Substitutions in a nanobody against a Rhodococcus STAS domain protein

The target is a STAS domain-containing protein from Rhodococcus: MTVSDFTDVRSTAPARRHSIGIESYSPDLTVVRAVGELDMSARADLVNALDGALRGNAVVLLDLSAVDFMYSGAASVIVDAVERSDGRVEVFAPTRPARRVLDAVGASFIGEDPSAR

The starting nanobody, numbered sequentially, is: QVQLVESGGGLVQPGGSLRLSCAASGFTSNIYMMGWYRQAPGKQRELVARFLIVGLTDYADSVKGRFTISGDNAKNTVYLQMNSLKPEDTAVYYCNAYRWRLRGGVTKEDYWGQGTQVTVSS

All structures and effects on binding are computed predictions, and none has been tested experimentally.

The first mutant is L56H, in the nanobody's CDR2, where the leucine rests against D63 and F92 on the target's strands. It ranks worse than the starting sequence, which remains the parent. The model finds no reliable binding arrangement, possibly because a polar ring is a poor replacement for an aliphatic side chain beside F92.

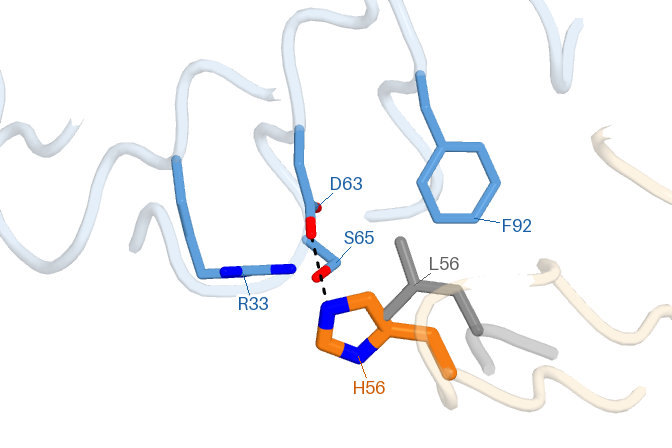
L56H near target R33, D63, S65 and F92, with the old side chain gray, the new one orange and target residues blue. In every panel, a dashed line is a polar contact in that particular model; the text counts only contacts that most of the models share.

Next, R50V is paired with W100F. In CDR2, R50 hydrogen-bonds to the backbone of target I110, while W100 in CDR3 touches target L29, V59, E90 and I110 and hydrogen-bonds to E90. The pair is predicted to improve binding and enters the parent sequence. V50 only grazes target F92, and F100 keeps V59 and E90. Nanobody K108 gains a hydrogen bond to the target's G87 backbone, while L102 leaves target V59. Smaller side chains may let the surfaces settle together, but neither substitution can be credited alone.

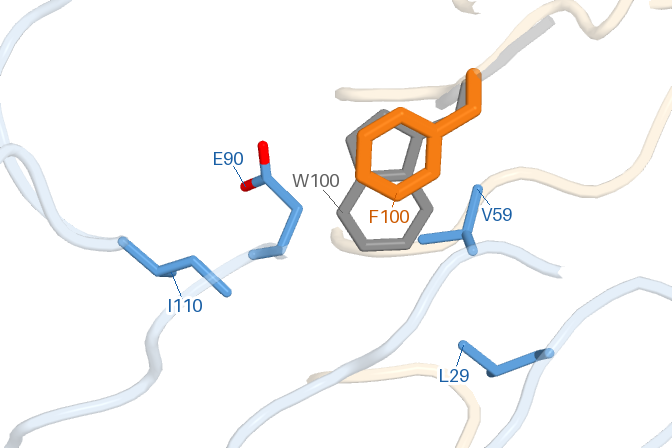
W100F with target L29, V59, E90 and I110.

L56V shortens the leucine lying on target D63 and F92. This mutant scores far below the parent sequence. Valine makes only glancing contact, the nanobody shifts, and its D58 loses both target F92 and a salt bridge to target R99. Valine probably lacks the reach to hold this part of CDR2 in place.

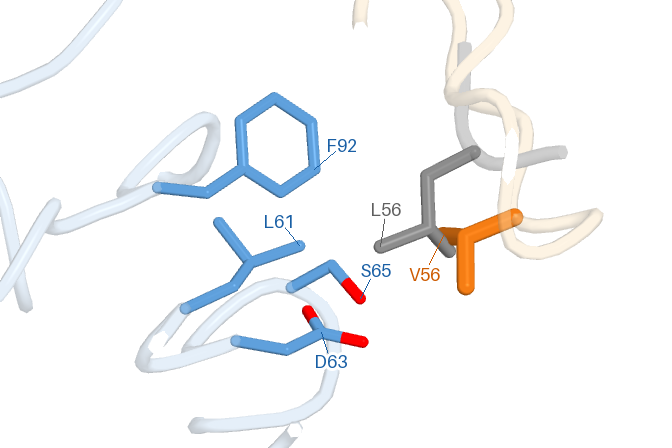
L56V with target L61, D63, S65 and F92.

D58L replaces that CDR2 aspartate, which sits against target F92 and P94 and pairs with R99 on a target helix. The model rates it much less likely to bind and cannot place it with confidence. Leucine cannot form the salt bridge, a plausible cause.

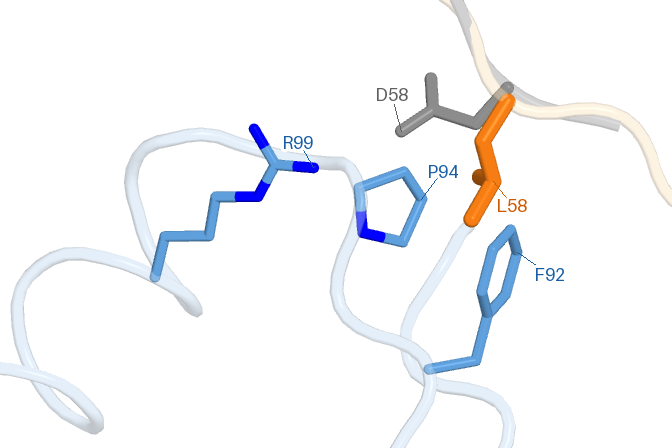
D58L with target F92, P94 and R99.

L52K changes a CDR2 leucine that contacts target L61 and F92. It ranks far worse, and no dependable complex emerges. Burying a charge against these two hydrophobic strand residues is likely to be costly.

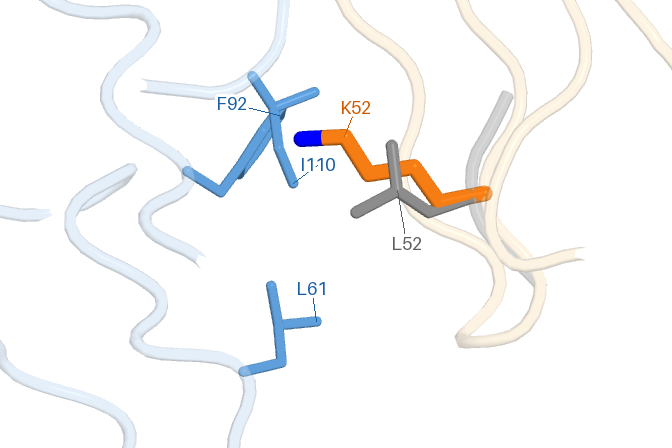
L52K with target L61, F92 and I110.

D58E adds one methylene to the nanobody's aspartate beside target F92, P94 and R99. It is predicted to impair binding severely, leaving the docking uncertain. Since the charge is retained, the site seems to need aspartate's short reach as well.

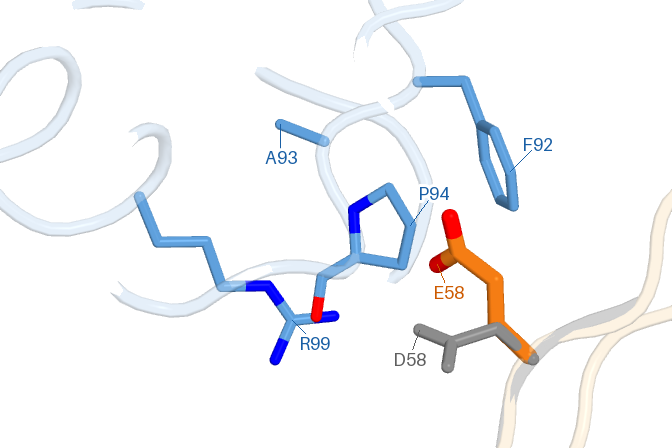
D58E with target F92, A93, P94 and R99.

Another mutant combines D58N, the amide version of the same residue, with V106H in CDR3, where valine leans on target R88. It scores below the parent sequence. In a shifted complex, N58 keeps target F92 and P94 and hydrogen-bonds to the G111 backbone, but has no salt bridge to R99. H106 trades target R88 for a hydrogen bond to E90. The lost charge may matter, though the two effects cannot be separated.

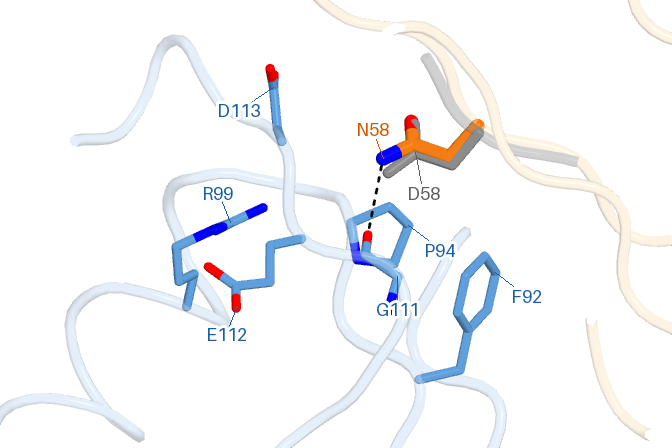
D58N with target F92, P94, R99, G111, E112 and D113.

L56F puts an aromatic ring in place of the leucine on target D63 and F92. The prediction is that it is very harmful. F56 reaches target Y25, V31, R33, L61 and D63, but the nanobody moves: L52 and D58 come off target F92, and I53 loses its backbone hydrogen bond to target Y25. The ring apparently finds room at the expense of its neighbors.

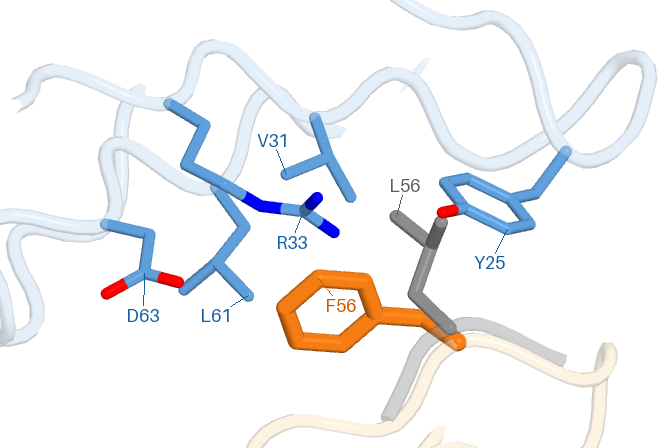
L56F with target Y25, V31, R33, L61 and D63.

In CDR3, L102D swaps a leucine that lies against D28 in a target loop. It ranks far below the parent sequence. D102 has no lasting contact, and the displaced nanobody loses its hydrogen bond to target Y25 and salt bridge to R99. Repulsion between the two aspartates is a reasonable explanation.

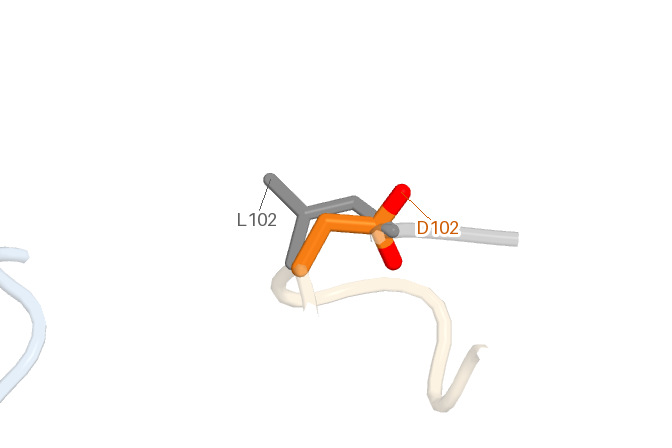
L102D, with no target residue close enough to draw.

T57I alters a CDR2 threonine that only brushes target F92. By the model, this mutant is far less likely to bind, and its position is unresolved. So slight a contact does not explain the result.

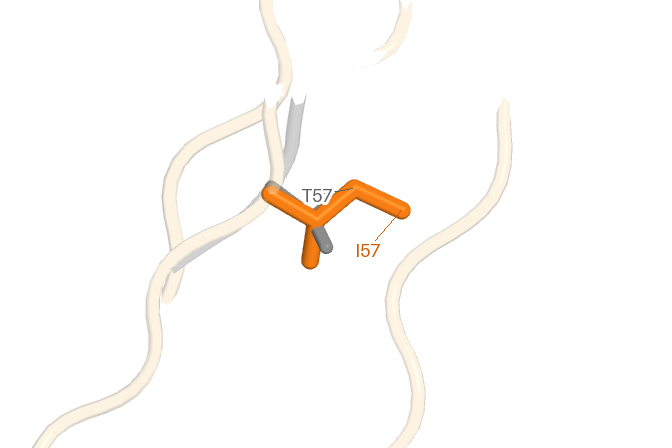
T57I, with no target residue close enough to draw.

L56Y and L102N together replace the leucine on target D63 and F92 and the one on target D28. The combination is predicted to be very harmful and gives no trustworthy complex. Either substitution, or both, could be responsible.

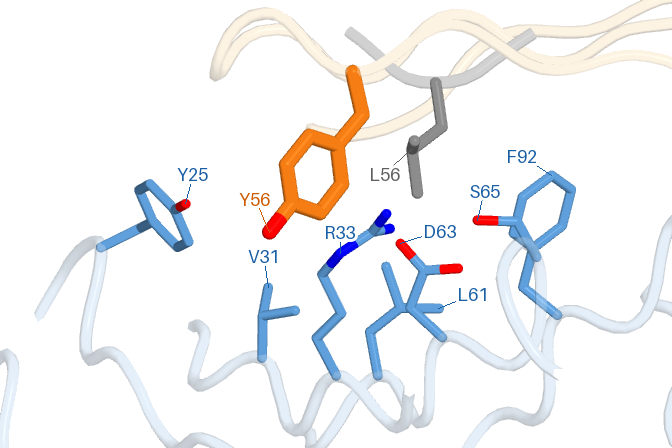
L56Y with target Y25, V31, R33, L61, D63, S65 and F92.

L56Y is then tested alone at the same contact with target D63 and F92. It also ranks far worse, so the tyrosine is sufficient for a large drop. Y56 holds no stable contact, and as the nanobody shifts, I53 leaves target Y25 and D58 leaves target F92. As with phenylalanine, the ring probably does not fit the space leucine occupies.

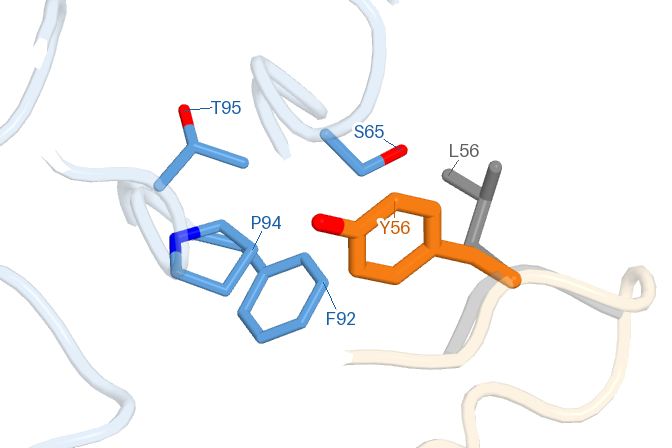
L56Y with target S65, F92, P94 and T95.

K108H replaces the CDR3 lysine that forms a salt bridge with target E90 and both touches and hydrogen-bonds to G87. Predicted binding is greatly impaired, with no convincing placement. Histidine is shorter and mostly neutral, so it probably cannot serve both partners.

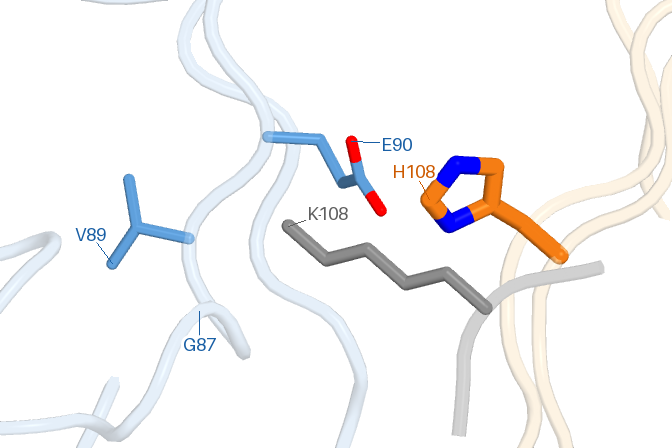
K108H with target G87, V89 and E90.

T57H returns to the nanobody threonine at the edge of target F92. It is predicted to be harmless, ranking about level with the parent sequence, and is not carried forward. H57 also just skims F92, while nanobody Y32 picks up target I110 and L102 picks up V59. The contacts do not reveal why histidine is tolerated and isoleucine is not.

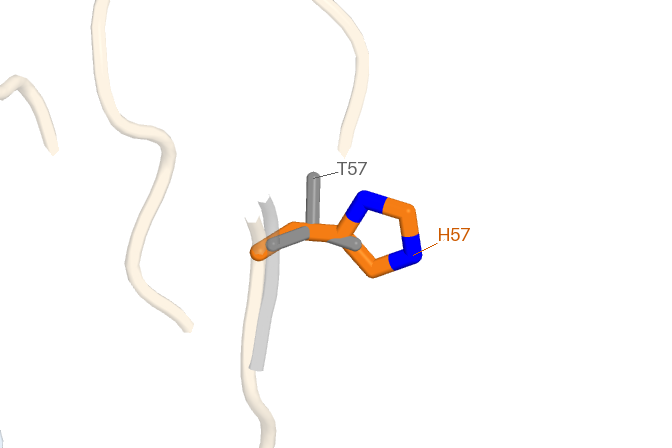
T57H, with no target residue close enough to draw.

I53V trims a CDR2 residue that lies on target Y25 and hydrogen-bonds to it through its own backbone. This mutant ranks better and becomes the parent sequence. V53 preserves both interactions, and nanobody Y32 gains contact with target I110. The smaller side chain may seat more easily, although T57H gains that same I110 contact without ranking higher.

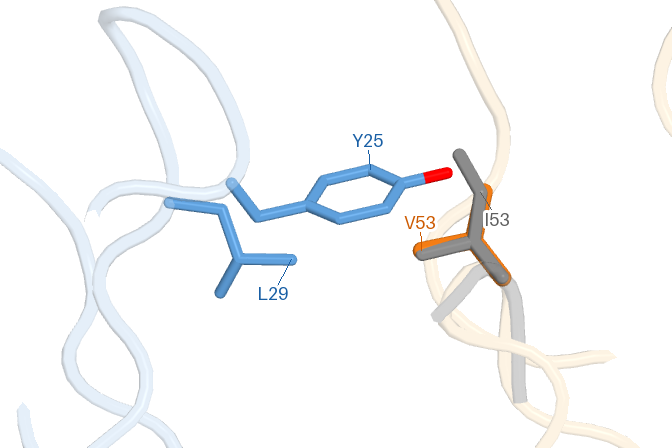
I53V with target Y25 and L29.

L56I comes with V106A, changing the leucine on target D63 and F92 and the valine on target R88. The mutant scores far below the parent sequence and cannot be docked reliably. Isoleucine branches next to the backbone, like the valine tried at 56, and may fit poorly, but the alanine could also contribute.

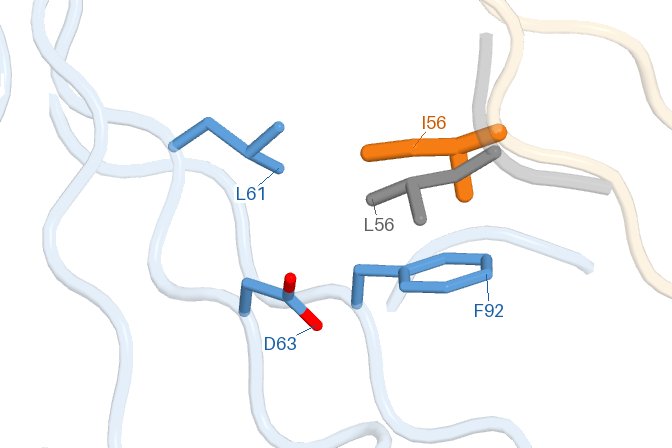
L56I with target L61, D63 and F92.

F100Y adds a hydroxyl to the CDR3 ring that contacts target V59 and E90. The model considers it less likely to bind. Y100 retains only V59, while nanobody Y98 loses a hydrogen bond to target E90 and Y32 loses target I110. The hydroxyl may push the ring into a position that disturbs nearby residues.

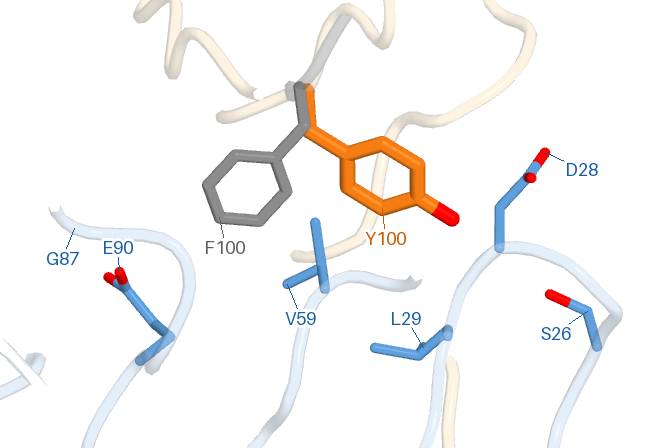
F100Y with target S26, D28, L29, V59, G87 and E90.

Y32L, in CDR1, replaces a tyrosine touching target L29, E90 and I110. It is predicted to improve binding substantially and is kept. L32 contacts the same residues. Nanobody N30 and F100 now meet target D28, with F100 leaving E90, and framework Y37 hydrogen-bonds to the target's G111 backbone. Leucine likely covers the hydrophobic patch with less bulk, letting the surrounding residues approach.

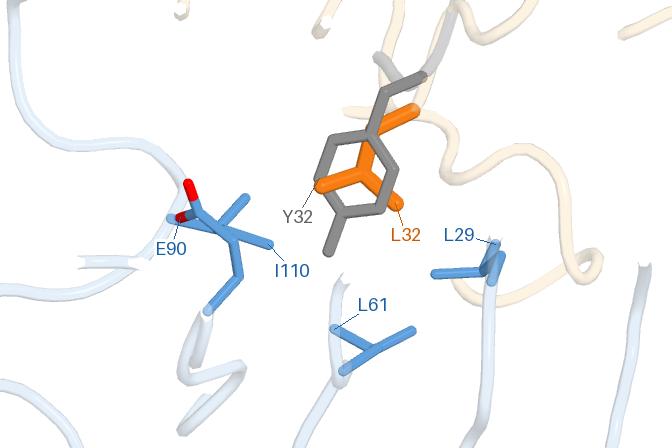
Y32L with target L29, L61, E90 and I110.

The best design overall carries Y32L, R50V, I53V and W100F. It ranks far better than the start, with a confidently modeled interface, and its sequence is: QVQLVESGGGLVQPGGSLRLSCAASGFTSNILMMGWYRQAPGKQRELVAVFLVVGLTDYADSVKGRFTISGDNAKNTVYLQMNSLKPEDTAVYYCNAYRFRLRGGVTKEDYWGQGTQVTVSS

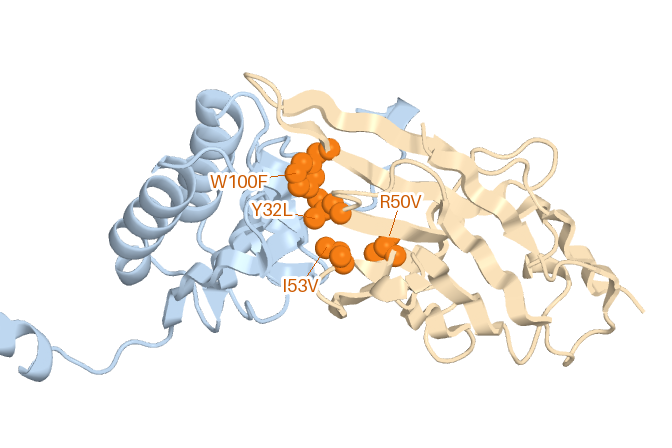
The final complex, with the target pale blue, the nanobody pale orange and side chains that differ from the start as orange spheres.

For this target, the predictions favor moderately sized hydrophobic side chains over the exposed strands. On the nanobody, that means leucine at 52 against target L61 and F92, leucine at 56 against D63 and F92, valine at 53 on Y25, and leucine at 32 over L29 and I110. Phenylalanine at 100, introduced together with valine at 50, covers target V59. Around this core, the model favors precisely placed charges: nanobody D58 for target R99, and nanobody K108 for target E90 and the G87 backbone.

The predictions argue against lysine at nanobody position 52, aromatic rings or valine at 56, a longer or uncharged residue at 58, and histidine at 108. They also disfavor an acid at 102 facing target D28, tyrosine at 100 and, for unclear reasons, isoleucine at 57. Overall, they favor trimming bulk where the key contacts survive, and extra contacts at one position do not appear to compensate for moving CDR2 off target Y25 and F92.